The starting design is a nanobody (VHH) modelled against a bacterial EVE domain-containing protein, which it meets with all three CDR loops.

Target sequence: MVDEGDLILIYQEDQPVAFARIEYIEPDIKKDWHQVTLLLLSLPVQEVTWILRWSYVQGEPYTMGGKPMRLEKVERVIRPQQKEEEDPKGASREKGTGKTGRVIPFKKP

Starting nanobody: EVQLVESGGGLVQPGRSLTLSCAASGFTFSTSEMGWYRQAPGKQRELVAAIGFLLIEYIDSVRGRFTISRDNAKNSIYLQMNSLRPEDTALYYCARIFGTPDDDDDSTYWGQGTQVTVSS

In silico complex, binder last:
Amino acid sequence: MVDEGDLILIYQEDQPVAFARIEYIEPDIKKDWHQVTLLLLSLPVQEVTWILRWSYVQGEPYTMGGKPMRLEKVERVIRPQQKEEEDPKGASREKGTGKTGRVIPFKKP
Amino acid sequence: EVQLVESGGGLVQPGRSLTLSCAASGFTFSTSEMGWYRQAPGKQRELVAAIGFLLIEYIDSVRGRFTISRDNAKNSIYLQMNSLRPEDTALYYCARIFGTPDDDDDSTYWGQGTQVTVSS
């Protein structure tokens, strides 16, 4: 779900053209449209306000100014390693055993 | 309240020029993307020219003849129309650009427009 604070990649005519952060999504006077304030991450940064349906913010293709458009969320990069201790269990405890009816071959602590 | 007031239309001969103006209020103009639209009798309203960060565009029939511009200090956009043709005859409106062109009947988004008539 795309909402305020998210980063998006803006596509125009099926080409990526700009990154932006969504600053605000506010109702427009025209029912079912929203005033979407974007901070375009250009040099220097620029603020624009687009009038979009919610579904377009979520990535449904649309047309603006006669050009095909689509917004795509830029996901956070997830660190590849997660701590196993979040697993309530895996490091639990040794099952003192076990595995099978074998005698323990280990000796010594 | 959103208000849009168009002006500058008139009756002109083919090949002549006109400059349309649009004064806007009731919204944050400087960050908004704006367009000029036109509606000929019996036709749907169509976007003619657009101005914004990602959007300075014209329909093919006016490209090279019309120029859109904006003055944020005056909350205004303009349409310089050169080499006018009879097919440019229409009622011209300015408006905020929506994600999908919309002929919604909510009149708070459209002013009265300014008539451009090109005839010999």

Residues are numbered sequentially along each chain, not by an antibody scheme. The nanobody lies along the target strand running from Q46 to L52. Its T31 (CDR1) and G99 (CDR3) form backbone hydrogen bonds with target T49 and I51, while its E33 hydrogen-bonds to target W50 between them. CDR2 covers hydrophobic target residues, including V48, W50 and M64, and CDR3 sets F98 against target K30, W33 and I51. Salt bridges join binder E57 to target K67 and binder R96 to target D28.

All structures and outcomes here are computed: each verdict rests on a structure prediction model's interface score, not on an experiment.

## Mutant 1: R96H, D102W

With R96H and D102W in CDR3, the modelled interaction gets weaker. R96 had paired with target D28 and rested on I51, whereas D102 had no stable contact. Losing the arginine is a plausible cause, but the mutant cannot be placed reliably on the target, so its contacts are unknown.

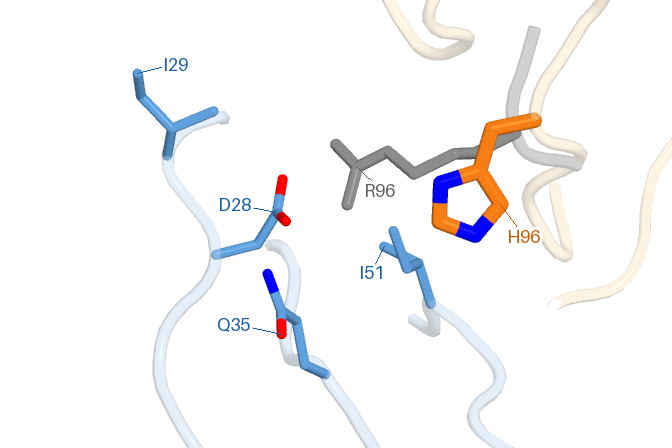
R96H near target D28, I29 and I51, with the old side chain in gray, the new one in orange and target residues in blue. Only one of the repeated predictions is pictured each time, with dashes for its possible hydrogen bonds; the text goes by what most predictions agree on, which may be fewer bonds.

## Mutant 2: L54V, L55F, F98H

Combining L54V and L55F in CDR2 with F98H in CDR3 is inferior to the start by the score. All three original side chains lie against the target: L54 on V17 and W50, L55 on M64, and F98 on K30, W33 and I51. Disturbed hydrophobic packing may be responsible, though there is no trustworthy pose to confirm it.

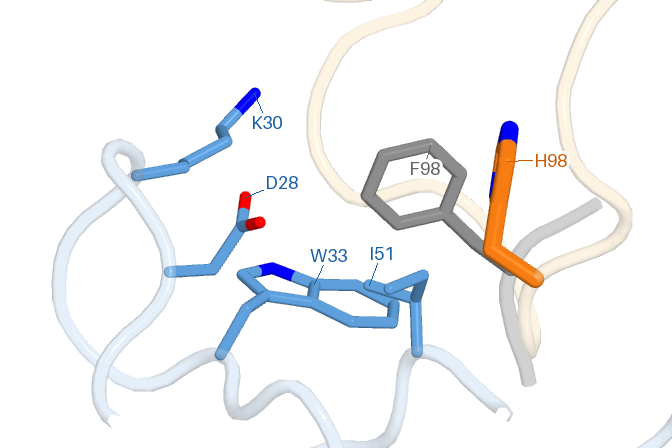
F98H beside target K30, W33 and I51.

## Mutant 3: R96Y, D106Q

The CDR3 pair R96Y and D106Q is expected to give a weaker binder than the start. Tyrosine cannot reproduce the salt bridge to target D28, and D106 had only grazed target K30. The binding geometry is again uncertain, so position 96 is no more than a suspect.

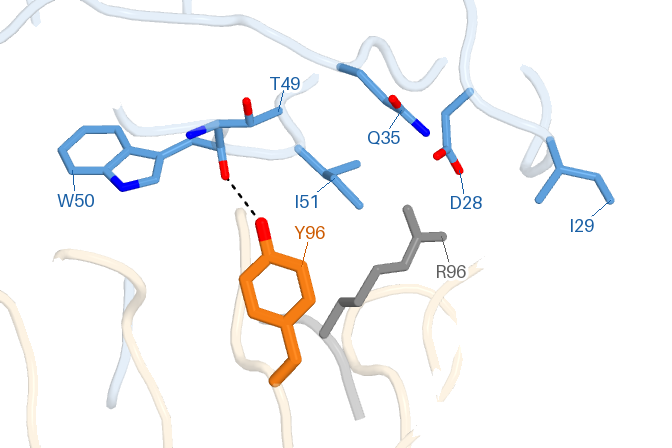
R96Y near target D28, Q35 and I51.

## Mutant 4: L55W, E57N

L55W and E57N in CDR2 make the modelled interaction much stronger. Where leucine touched only target M64, tryptophan spreads across Q12, W50, K67 and M69. N57 gives up the salt bridge to target K67 but still lies against it, and adds a hydrogen bond to the backbone of G65. Binder A50 and I97 also settle onto that glycine, while R96 loses its salt bridge.

A broad ring and a shorter polar neighbour may fit this surface more closely, although their contributions cannot be separated. Both substitutions are carried forward.

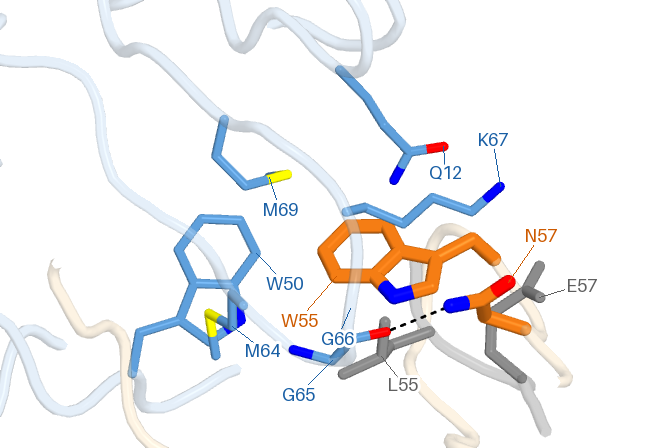
L55W and E57N among target Q12, W50, M64, G65, K67 and M69.

## Mutant 5: E33T, G52D, F53V

Adding E33T in CDR1 with G52D and F53V in CDR2 is superior by the score. T33 keeps a contact with target M64 but leaves W50, whose hydrogen bond passes to binder D52, at a position that previously had no stable contact. V53 touches target Q46 and V48, as the phenylalanine did. The target's indole may be better served from CDR2, but the three changes are judged together. This becomes the best design so far.

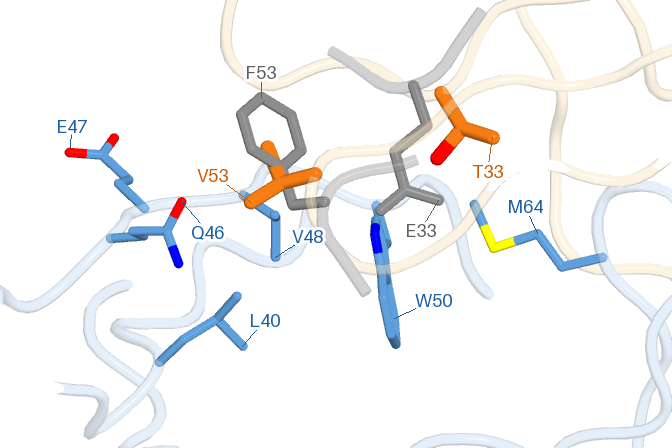
F53V and E33T with target Q46, V48, W50 and M64.

## Mutant 6: V53Y, I56Q, F98M

V53Y and I56Q in CDR2, with F98M in CDR3, leave the modelled interaction about the same. Y53 meets target L40 and Q46 instead of Q46 and V48, and binder position 56 stays peripheral. M98 retains all three partners of the phenylalanine, suggesting that a long hydrophobic side chain can stand in for the ring. None of these is kept.

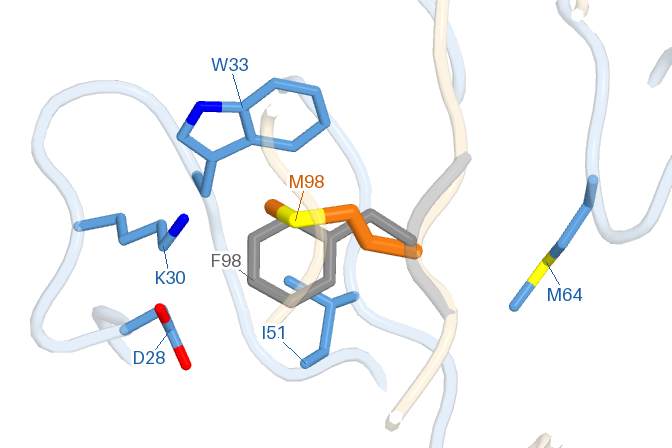
F98M beside target K30, W33 and I51.

## Mutant 7: D52K, F98D, G99K

The mutant carrying D52K, F98D and G99K is expected to be a much weaker binder. The nanobody adopts a different pose, with K52 contacting target E47 in place of W50, and D98 losing target K30 and W33. K99 makes backbone hydrogen bonds to target T49 and I51, but these new contacts apparently cannot repay three charge changes in the heart of the interface.

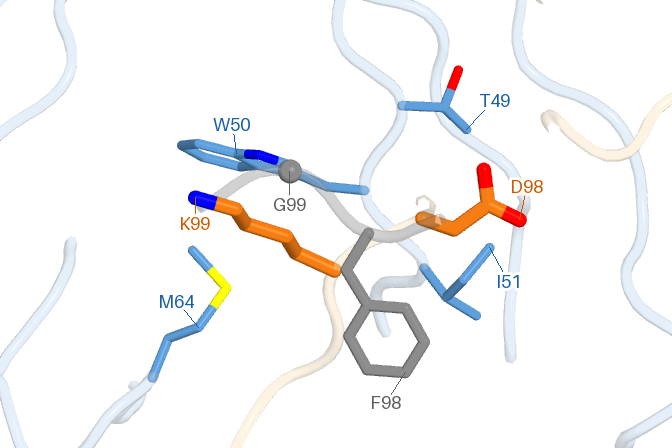
G99K and F98D near target T49, W50 and I51, with the old binder laid onto the new pose.

## Mutant 8: T33R

T33R alone is far inferior by the score. The arginine still touches target M64, and the salt bridge from binder R96 even returns. However, binder A50, L54 and W55 lose their contacts with target G65, A18 and M64, respectively. A long, charged side chain at this CDR1 position probably crowds the neighbouring CDR2 packing.

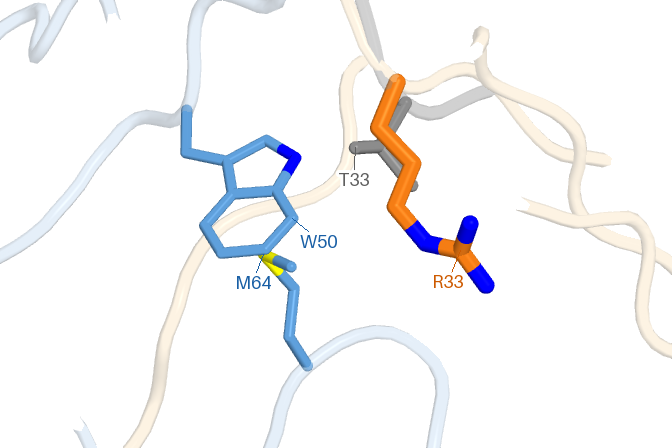
T33R beside target W50 and M64.

## Mutant 9: S107Y

S107Y in CDR3 makes no appreciable difference to the score. Tyrosine rests on target W33 just as serine does, while elsewhere a contact with target L40 appears and ones with G65 and K30 are lost. The extra ring seems to offer no net benefit, and serine stays.

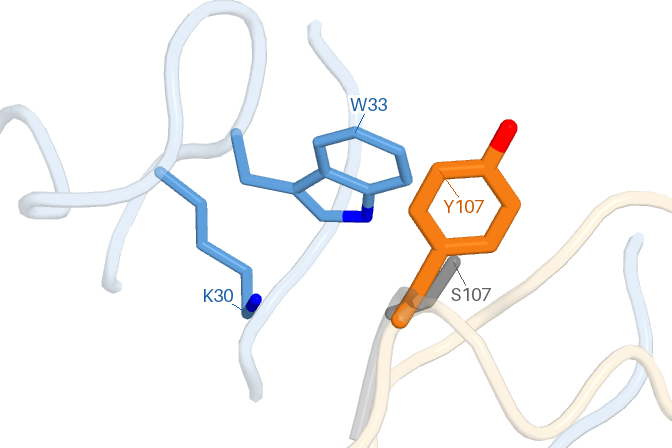
S107Y near target K30 and W33.

## Mutant 10: T108A

With T108A in CDR3, the modelled interaction gets stronger. The threonine only brushed target K30 and alanine has no stable contact, so direct contacts do not explain the gain. Binder T100 adds a hydrogen bond to the backbone of target T63, and Y109 now lies against target D28, hinting that the loop settles better. T108A joins the best design so far.

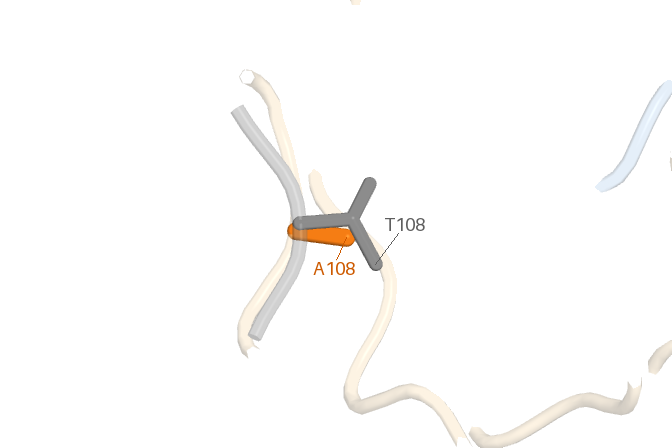
T108A, with no target residue close enough to be drawn.

## Mutant 11: T31S

T31S in CDR1 is expected to bind about as well as the best design so far. Serine preserves both hydrogen bonds to target T49 and the packing against E47 and V48. The threonine's methyl group therefore looks dispensable, but the substitution is not adopted.

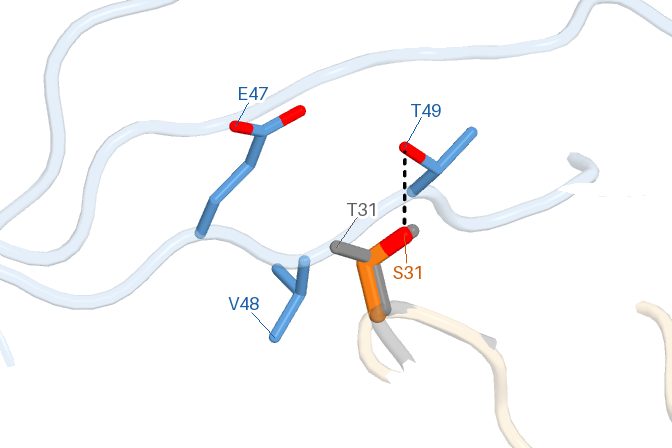
T31S alongside target E47, V48 and T49.

## Mutant 12: W55Q, R96T

W55Q and R96T together make the modelled interaction much weaker. In the best design so far, W55 lies on target M64 and K67. Glutamine hydrogen-bonds to target Q12 and K67 but abandons M64, and T96 does not reach target I51 as arginine did. The added polar bonds seem a poor exchange for the packing of two large side chains.

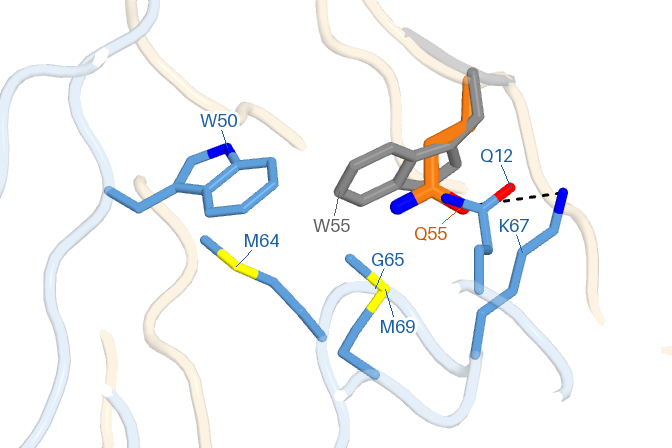
W55Q among target Q12, M64 and K67.

## Mutant 13: P101S

P101S in CDR3 comes out about level by the score. Proline skims target Y56 and T63, whereas serine gains a backbone hydrogen bond with Y56. Its neighbour T100 loses one bond to target T63, so the two effects may cancel. Proline is retained.

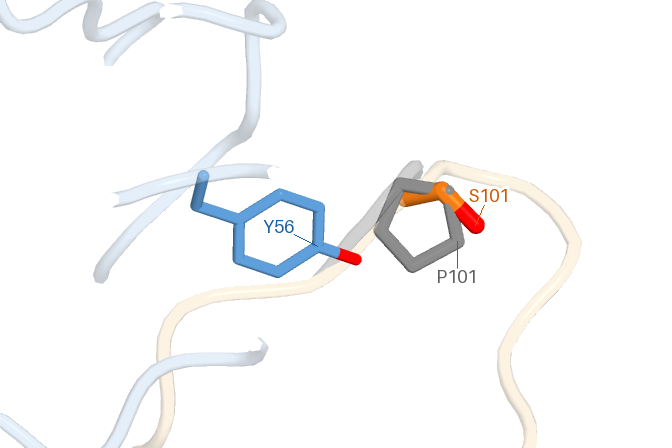
P101S next to target Y56.

## Mutant 14: G99K

On its own, G99K is expected to give a far weaker binder. The backbone hydrogen bond to target I51 disappears, and lysine makes only glancing contacts. Binder T100, S107 and Y109 each lose an interaction too. Having no side chain probably lets glycine bring CDR3 close against the target strand.

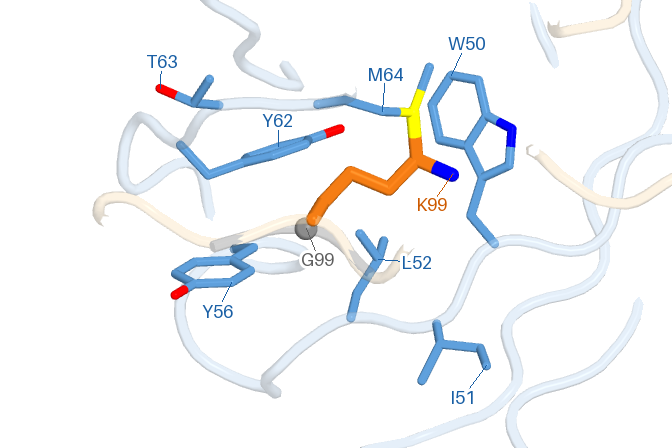
G99K among target I51, Y56, T63 and M64.

## Mutant 15: T100G, D103N, S107G

The modelled interaction holds steady with T100G, D103N and S107G in CDR3. G100 keeps the backbone-to-backbone bond with target T63, position 103 still has no regular partner, and G107 largely lets go of target W33. These side chains appear to matter little, and the mutant is set aside.

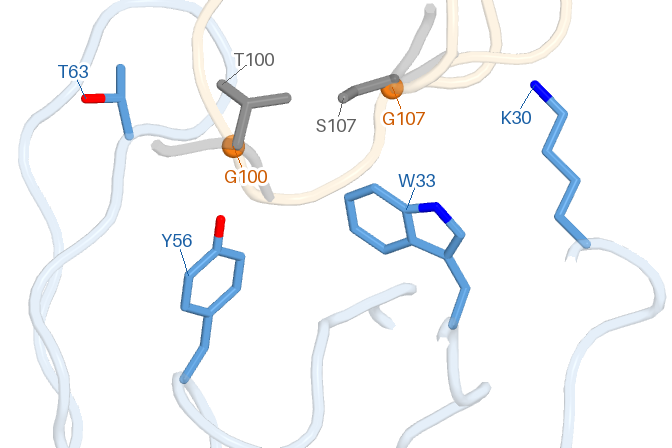
T100G and S107G with target K30, W33, Y56 and T63.

## Mutant 16: I56Y, T100N, D104Y

I56Y in CDR2, with T100N and D104Y in CDR3, leaves the score essentially unchanged. N100 maintains the backbone bond to target T63, again suggesting that the main chain does the work here. Neither new tyrosine engages the target more than the residue it replaces, and nothing is carried forward.

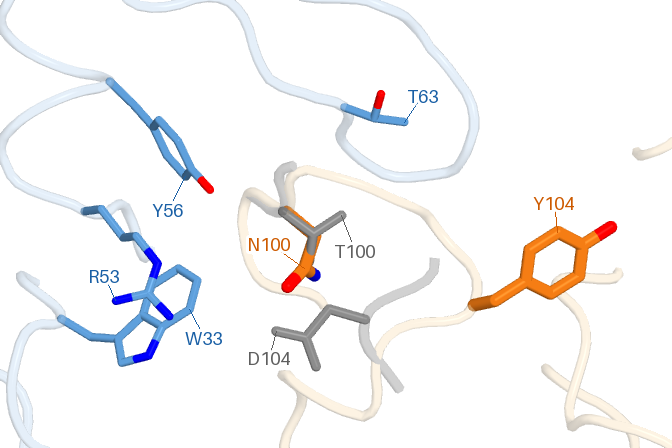
T100N and D104Y with target W33, R53, Y56 and T63.

## Mutant 17: T31R, D52I

Pairing T31R in CDR1 with D52I in CDR2 is far inferior by the score. R31 keeps the threonine's contacts and adds a salt bridge to target E47. I52 touches target W50 and M64 but cannot hydrogen-bond to the indole, and binder T33 and W55 both lose M64. The contacts point toward D52I, although neither substitution is tested alone.

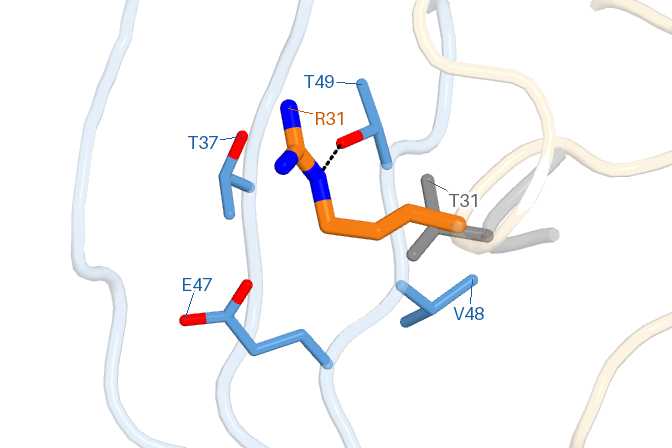
T31R alongside target E47, V48 and T49.

## Mutant 18: F98L, G99Y, S107T

With F98L, G99Y and S107T in CDR3, the modelled interaction gets much weaker. L98 keeps only target I51 of its three partners, Y99 trades the backbone bond to I51 for contact with target M64, and T107 leaves target W33. As with G99K, bulk at position 99 may displace the loop, though the other substitutions could contribute.

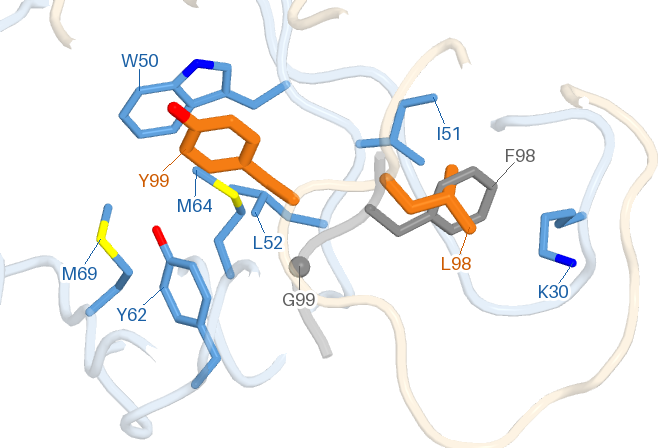
G99Y and F98L near target K30, I51 and M64.

## Mutant 19: R96S, T100A

R96S with T100A, both in CDR3, is expected to yield a weaker binder. S96 loses the contact with target I51, while A100 keeps the backbone-to-backbone bond to target T63 but drops the second bond. Since mutants with glycine or asparagine at position 100 hold level, the missing arginine is the likelier cause.

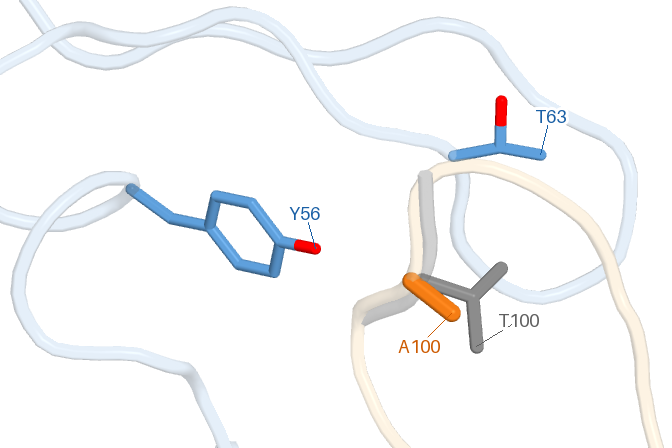
T100A near target Y56 and T63.

## The final design and what the target wants

The best design overall is mutant 10, which carries E33T, G52D, F53V, L55W, E57N and T108A. It is expected to be a much stronger binder than the start, and its interface is predicted with confidence.

Final nanobody: EVQLVESGGGLVQPGRSLTLSCAASGFTFSTSTMGWYRQAPGKQRELVAAIDVLWINYIDSVRGRFTISRDNAKNSIYLQMNSLRPEDTALYYCARIFGTPDDDDDSAYWGQGTQVTVSS

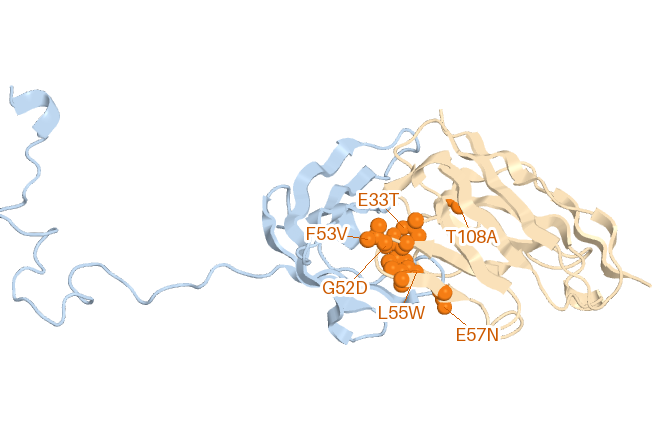
The whole final complex, with the target in pale blue, the binder in pale orange and side chains that differ from the start as orange spheres.

The predictions favor a binder whose backbone pairs with target T49, I51 and T63 through positions 31, 99 and 100. Threonine or serine serves at 31, position 100 accepts several small residues, and 99 does best as glycine.

Around target W50, M64, G65 and K67, they favor a compact threonine at binder position 33, a hydrogen-bond acceptor at 52, tryptophan at 55 and asparagine at 57, although these gains arise in groups. On the side of target K30, W33 and I51, the preference is for arginine at 96 and phenylalanine, or possibly methionine, at 98. Alanine is preferred to threonine at 108, just outside the interface.

The changes to avoid are long side chains at binder positions 33 and 99, and combinations that strip packing from 55, 96 or 98. Extra aromatic rings at the periphery bring no predicted gain, and a new salt bridge or hydrogen bond does not rescue designs that lose their central contacts.